# Side-chain requirements of a minibinder against an Xcc1710-like domain

An arginine in a loop of the target, a bacterial Xcc1710-like domain-containing protein, places a positive charge beside a hydrophobic patch of valine, isoleucine and leucine. The starting design, a helical minibinder of 68 residues, lies across both.

Target sequence: MIDTRFSFILLRMPLTEDNITSRYSISAYSPDGIVVNNQNYRQSLVLSAQTINSPWPVRSISELDESSLQIVLDMNPDVVLLGTGERQEFPEARIFALLGQQGIGLEVMNNGALCRTFNILVAEDRAVVAAIMLAG

Starting design: QSEINEEIYKKLSDRQRIAVIVFVNQPLSEGNDELTKESLRDFLREQRKHGGSFSKEQIEKMVEVIID

Folding the sequences together gives this model.
Amino acid sequence: MIDTRFSFILLRMPLTEDNITSRYSISAYSPDGIVVNNQNYRQSLVLSAQTINSPWPVRSISELDESSLQIVLDMNPDVVLLGTGERQEFPEARIFALLGQQGIGLEVMNNGALCRTFNILVAEDRAVVAAIMLAG
Amino acid sequence: QSEINEEIYKKLSDRQRIAVIVFVNQPLSEGNDELTKESLRDFLREQRKHGGSFSKEQIEKMVEVIID
Repeated sequence: MIDTRFSFILLRMPLTEDNITSRYSISAYSPDGIVVNNQNYRQSLVLSAQTINSPWPVRSISELDESSLQIVLDMNPDVVLLGTGERQEFPEARIFALLGQQGIGLEVMNNGALCRTFNILVAEDRAVVAAIMLAG
Repeated sequence: QSEINEEIYKKLSDRQRIAVIVFVNQPLSEGNDELTKESLRDFLREQRKHGGSFSKEQIEKMVEVIID
């Protein structure tokens, strides 16, 4: 019974669409951009199930601050997924603290992991915001 | 072949479950995609070093979600 659960519940990927409403989902990612609902985004963006904001003027981890995160906070997330490009890069601890002081979770990952995780959390109707850094 | 203990997973908080989801969707090193208690522990400790809020006790409970 429990020996097969890893492969289907937590790893269900781009074909898991139980949306009854129009919701954003990420269908592809590459060095050239991220495809959301058949549109390719080549510049950094902030994304929830209901809202896309592009461009997000954060191209690298060093540009994160309270000001650049305001658009993320305005979307009222329970959790923020921060995609730092092809490799995971941690922001300064003060970014974790800023979000934590508001009860907001922060998970940092590469963009590939973000795309898979975002779709899973949206399918579970969680209030997730993805903040995605792209070099373009 | 690592597996997830669903009963332990369901007892985790929402934040803890999301962290496990992030972990399992991270690409591991090429040719070595092992999802083990040790690799989850290392993942969570690295987050903690940079400001992540899970305590050492929470991390040890979370790693039990992996059956390896």

On binder helix 2, D14 forms a salt bridge with that arginine, R126, while I18 and I21 cover target V79, I120 and L121. On helix 3, E46, Q47 and H50 gather around target F90. Each variant is made from the best design so far, called the working design, and compared with it. Every structure and outcome reflects a computed view of the interface, not a laboratory measurement.

## 1. V24I and E46G

What the V24I and E46G variant does to predicted binding, relative to the starting design, is reduce it. On helix 2, isoleucine keeps the valine's contact with target L11, whereas on helix 3, glycine gives up most of the glutamate's contact with target F90. Glycine also tends to destabilize helices, making E46G the likelier cause, although this variant cannot separate the edits.

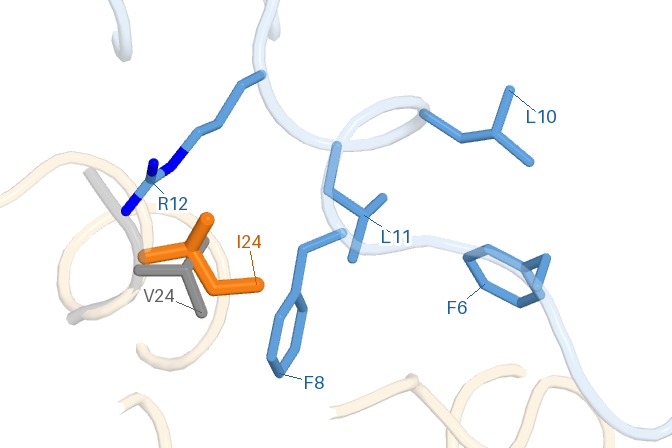
V24I near target F6, L11 and R12, with the old side chain in gray, the new one in orange and target residues in blue. Each close-up shows one of several predicted models, with close polar atoms joined by dashes; some don't hold up in repeat predictions, and the text doesn't count them.

## 2. I21L and L35M

Against the working design, the I21L and L35M variant loses on predicted affinity. Position 21, on helix 2, leaves target I120 for L11. The methionine reaches target F8 from a loop position that had no stable partner, and binder V24 gains a backbone hydrogen bond to target R12. These additions may fail to repay the loss of I120.

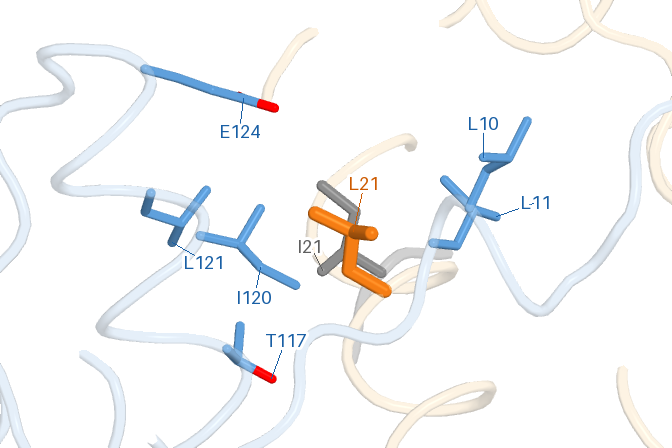
I21L with target L11, I120 and L121.

## 3. D14L

D14L is expected to weaken binding. The salt bridge to target R126 gives way to leucine packing against V79, L121 and R126, the binder shifts, and its Q26 meets target Q88. Although leucine finds hydrophobic neighbors, pairing with the arginine's charge appears to be worth more.

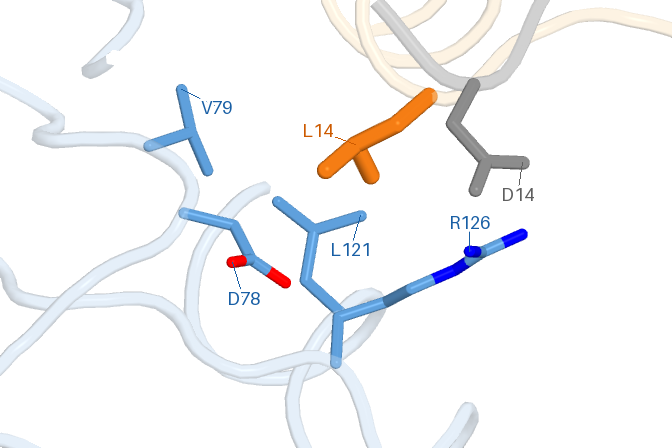
D14L with target V79, L121 and R126.

## 4. E3K and E6L

With E3K and E6L, modelled binding suffers. In the binder's N-terminal loop, E3 only grazes target T4, and lysine similarly grazes T4 and S7. Position 6, on helix 1, has no lasting partner before or after. The contacts do not explain the loss.

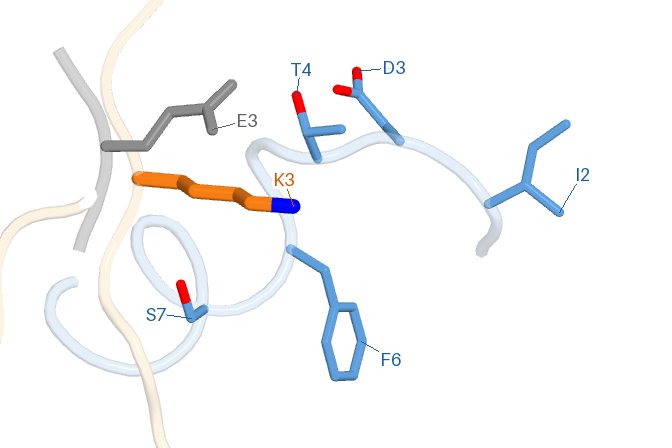
E3K with target D3, T4 and S7.

## 5. E6Y and G51W

The E6Y and G51W variant sharply reduces predicted binding. The binder can no longer be placed reliably, so its new contacts are unknown. Its loop residue G51 originally lies just within reach of target A93 and F96, where tryptophan may be too bulky or may distort the loop. A contribution from E6Y cannot be excluded.

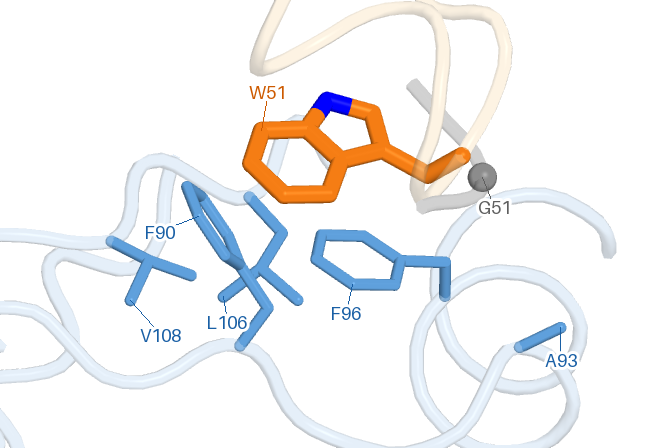
G51W with target F90, A93 and F96.

## 6. I21K

Against the working design, the I21K variant loses heavily on computed affinity. Isoleucine rests against target I120, whereas lysine leaves the binder without a trustworthy position. The probable reason is the cost of burying a charge against a hydrophobic surface.

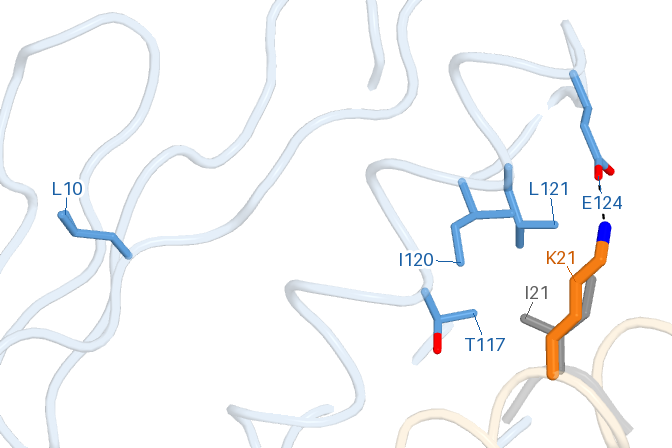
I21K with target I120, L121 and E124.

## 7. E3D and E46S

E3D and E46S together are expected to weaken binding greatly. Binder position 3 trades a faint contact with target T4 for one with R5, serine scarcely reaches target F90, and the binder moves. As in variant 1, a small residue at 46 accompanies a loss, suggesting that glutamate's methylene groups provide useful cover for the aromatic ring.

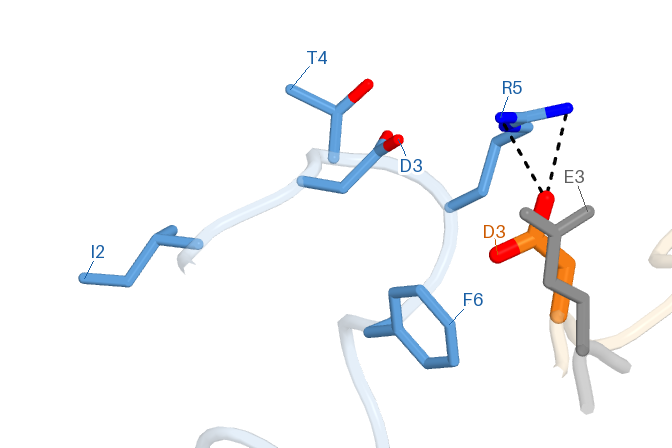
E3D with target T4, R5 and F6.

## 8. V24I

On the matter of V24I alone, predicted binding is essentially unaffected. The valine's contact with target L11 disappears and isoleucine finds no stable replacement, so that contact seems dispensable. This result also points to E46G as the source of the loss in variant 1.

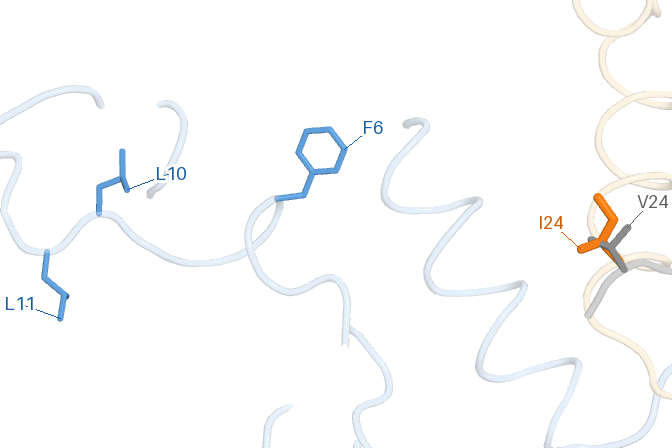
V24I with target F6, L10 and L11.

## 9. D14I and R15E

What D14I and R15E do to modelled binding is reduce it severely. Isoleucine still touches target R126 but cannot form a salt bridge. Next along helix 2, position 15 exchanges packing against target G105 for a glancing approach to E107, and the binder shifts. The lost salt bridge echoes D14L, and repulsion between binder E15 and target E107 may add to the cost.

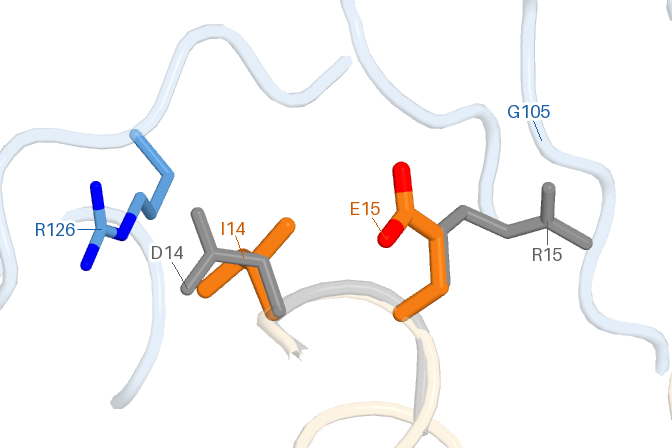
D14I and R15E with target G105 and R126.

## 10. E3R

Against the working design, the E3R variant ties on predicted affinity. A marginal contact with target T4 becomes an equally marginal one with F8. Because this loop position tolerates charge reversal, E6L and E46S become the stronger suspects in variants 4 and 7, though neither is isolated.

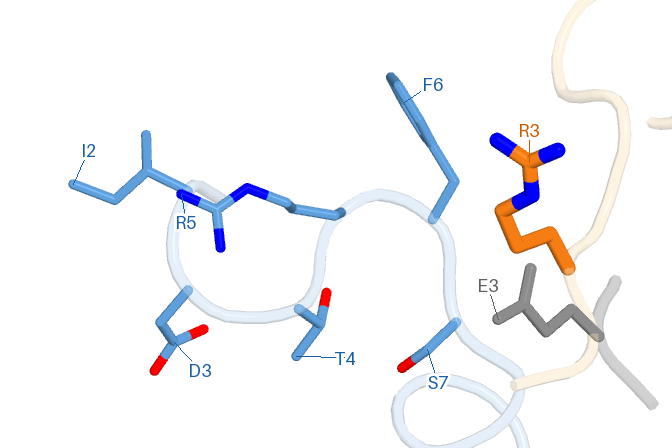
E3R with target T4, R5 and S7.

## 11. Q47N

Q47N is expected to improve binding. Asparagine retains the amide and the contact with target F90 on a side chain shorter by one methylene. The new contacts arise away from helix 3: binder S2 meets target F8, binder E6 meets target F6, and binder V24 forms a backbone hydrogen bond to target R12. The shorter residue may let the binder settle more closely. Q47N is carried forward into the working design.

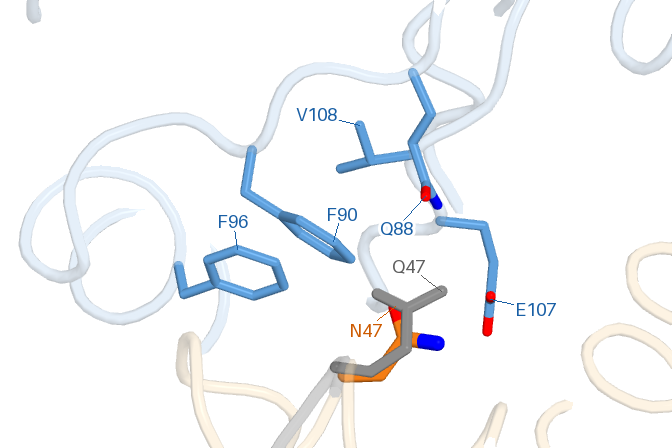
Q47N with target Q88, F90 and F96.

## 12. P27M and K56L

With P27M and K56L, predicted binding improves greatly. Neither new side chain holds a stable contact with the target: position 27 gives up the proline's contact with N110, and position 56, on helix 4, had no partner to lose. Instead the binder repositions. Its R15 hydrogen-bonds to the backbone of target D78, and its N25 lies against target A113 and hydrogen-bonds to T117. Meanwhile, binder S2, I4 and E6 release target F8, L11 and F6, respectively.

Proline lacks the amide hydrogen needed for regular helical bonding, so its removal may let helix 2 seat better, but K56L could also contribute. Both edits join the working design.

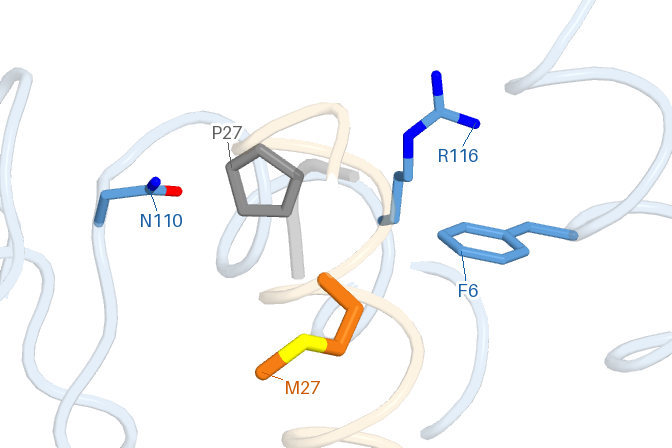
P27M with target F6, N110 and R116.

## 13. V20I

The V20I variant does essentially nothing to computed binding. Valine at this helix 2 position has no consistent partner, and isoleucine merely brushes target I9. Binder E6, I18 and I21 gain contacts with target F8, V79 and I9, respectively, without evident benefit. The edit is not kept.

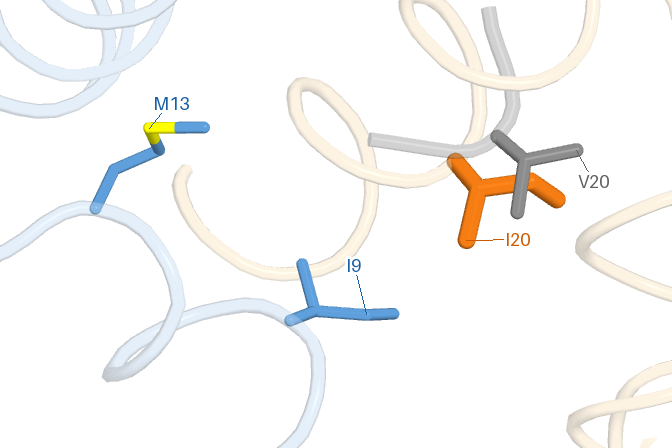
V20I with target I9 and M13.

## 14. L28I

Against the working design, the L28I variant ties on modelled affinity. Leucine, late in helix 2, lies against target F6 and R116, whereas its β-branched isomer only skims R116. The contacts do not explain why the reduced packing costs so little. L28 stays.

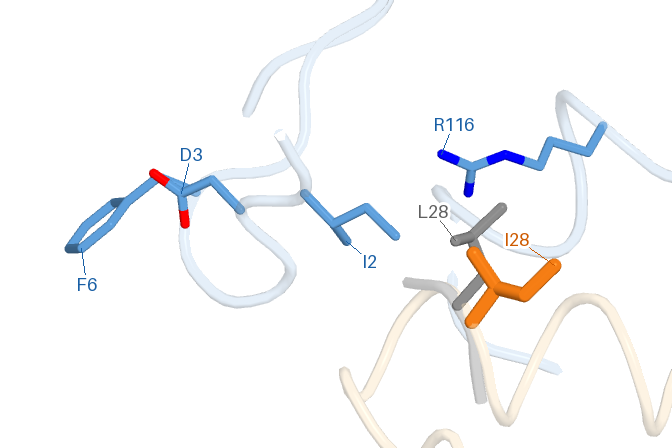
L28I with target F6 and R116.

## 15. R15Q

R15Q is expected to leave binding about as it is. Arginine hydrogen-bonds to the backbones of target D78 and G103 and leans on G105, while glutamine only lightly touches D78, V79, G105 and E107. New packing of binder I18 against target V79, and of binder D33 against target R5, may compensate. The working design retains R15.

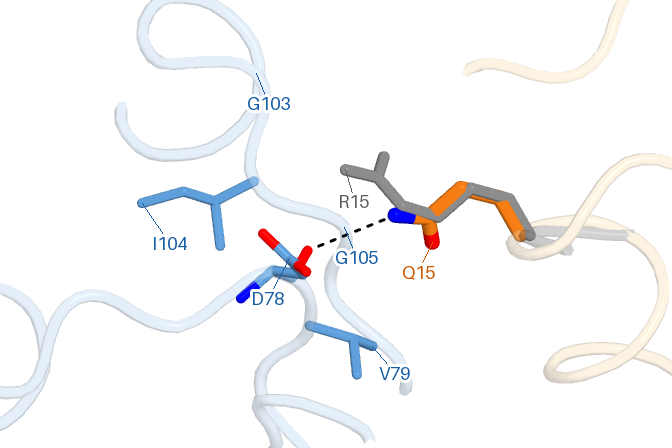
R15Q with target D78, G103 and G105.

## 16. D33E

On the matter of D33E, predicted binding is essentially unaffected. The aspartate, in a binder loop, makes a backbone hydrogen bond to target R5, whereas the longer glutamate sits near the like charge of target D3. The exchange looks unfavorable, but a flexible loop may absorb it. The edit is not adopted.

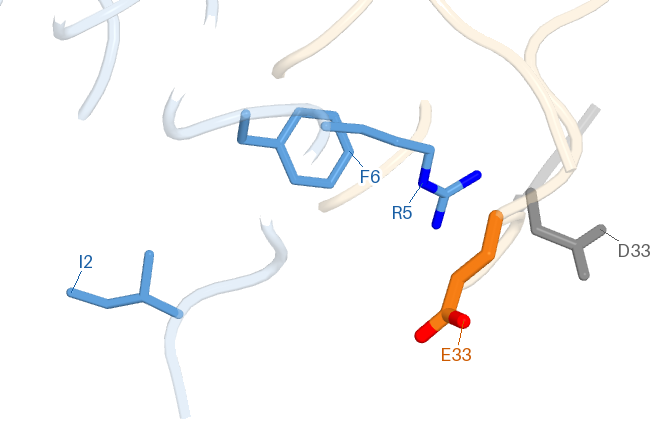
D33E with target I2, R5 and F6.

## The resulting design and the target's preferences

The best design overall is variant 12, which carries Q47N, P27M and K56L and is predicted, with a confidently modelled interface, to bind far better than the start.

Final design: QSEINEEIYKKLSDRQRIAVIVFVNQMLSEGNDELTKESLRDFLRENRKHGGSFSLEQIEKMVEVIID

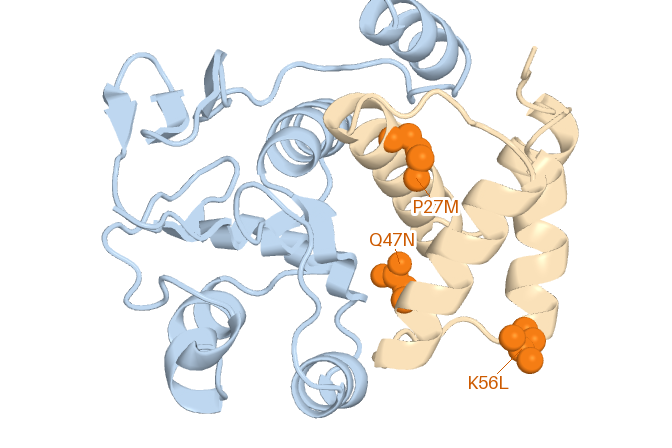
The final complex, with the target in pale blue, the binder in pale orange and the side chains changed by P27M, Q47N and K56L as orange spheres.

The predictions favor an interface carried by binder helix 2. An acidic residue at 14 pairs with target R126, while hydrophobic I18, I21 and V22 cover target L121, I120 and M109. Farther along, polar N25 hydrogen-bonds to target T117, and binder Q26 and S29 do so to target N110. Of these binder positions, only 14 and 21 are tested directly. On helix 3, the favored arrangement around target F90 is a long side chain at 46, asparagine at 47 and the unedited H50. Methionine in place of proline at 27 and leucine at 56 are favored as a pair.

Binder positions 3, 15, 20, 24, 28 and 33 each tolerate a single edit without predicted gain. The predictions argue against a hydrophobic residue at 14 or a charge at 21 and, less certainly because the edits are paired, against a small residue at 46, an acid at 15 or a bulky residue at 51.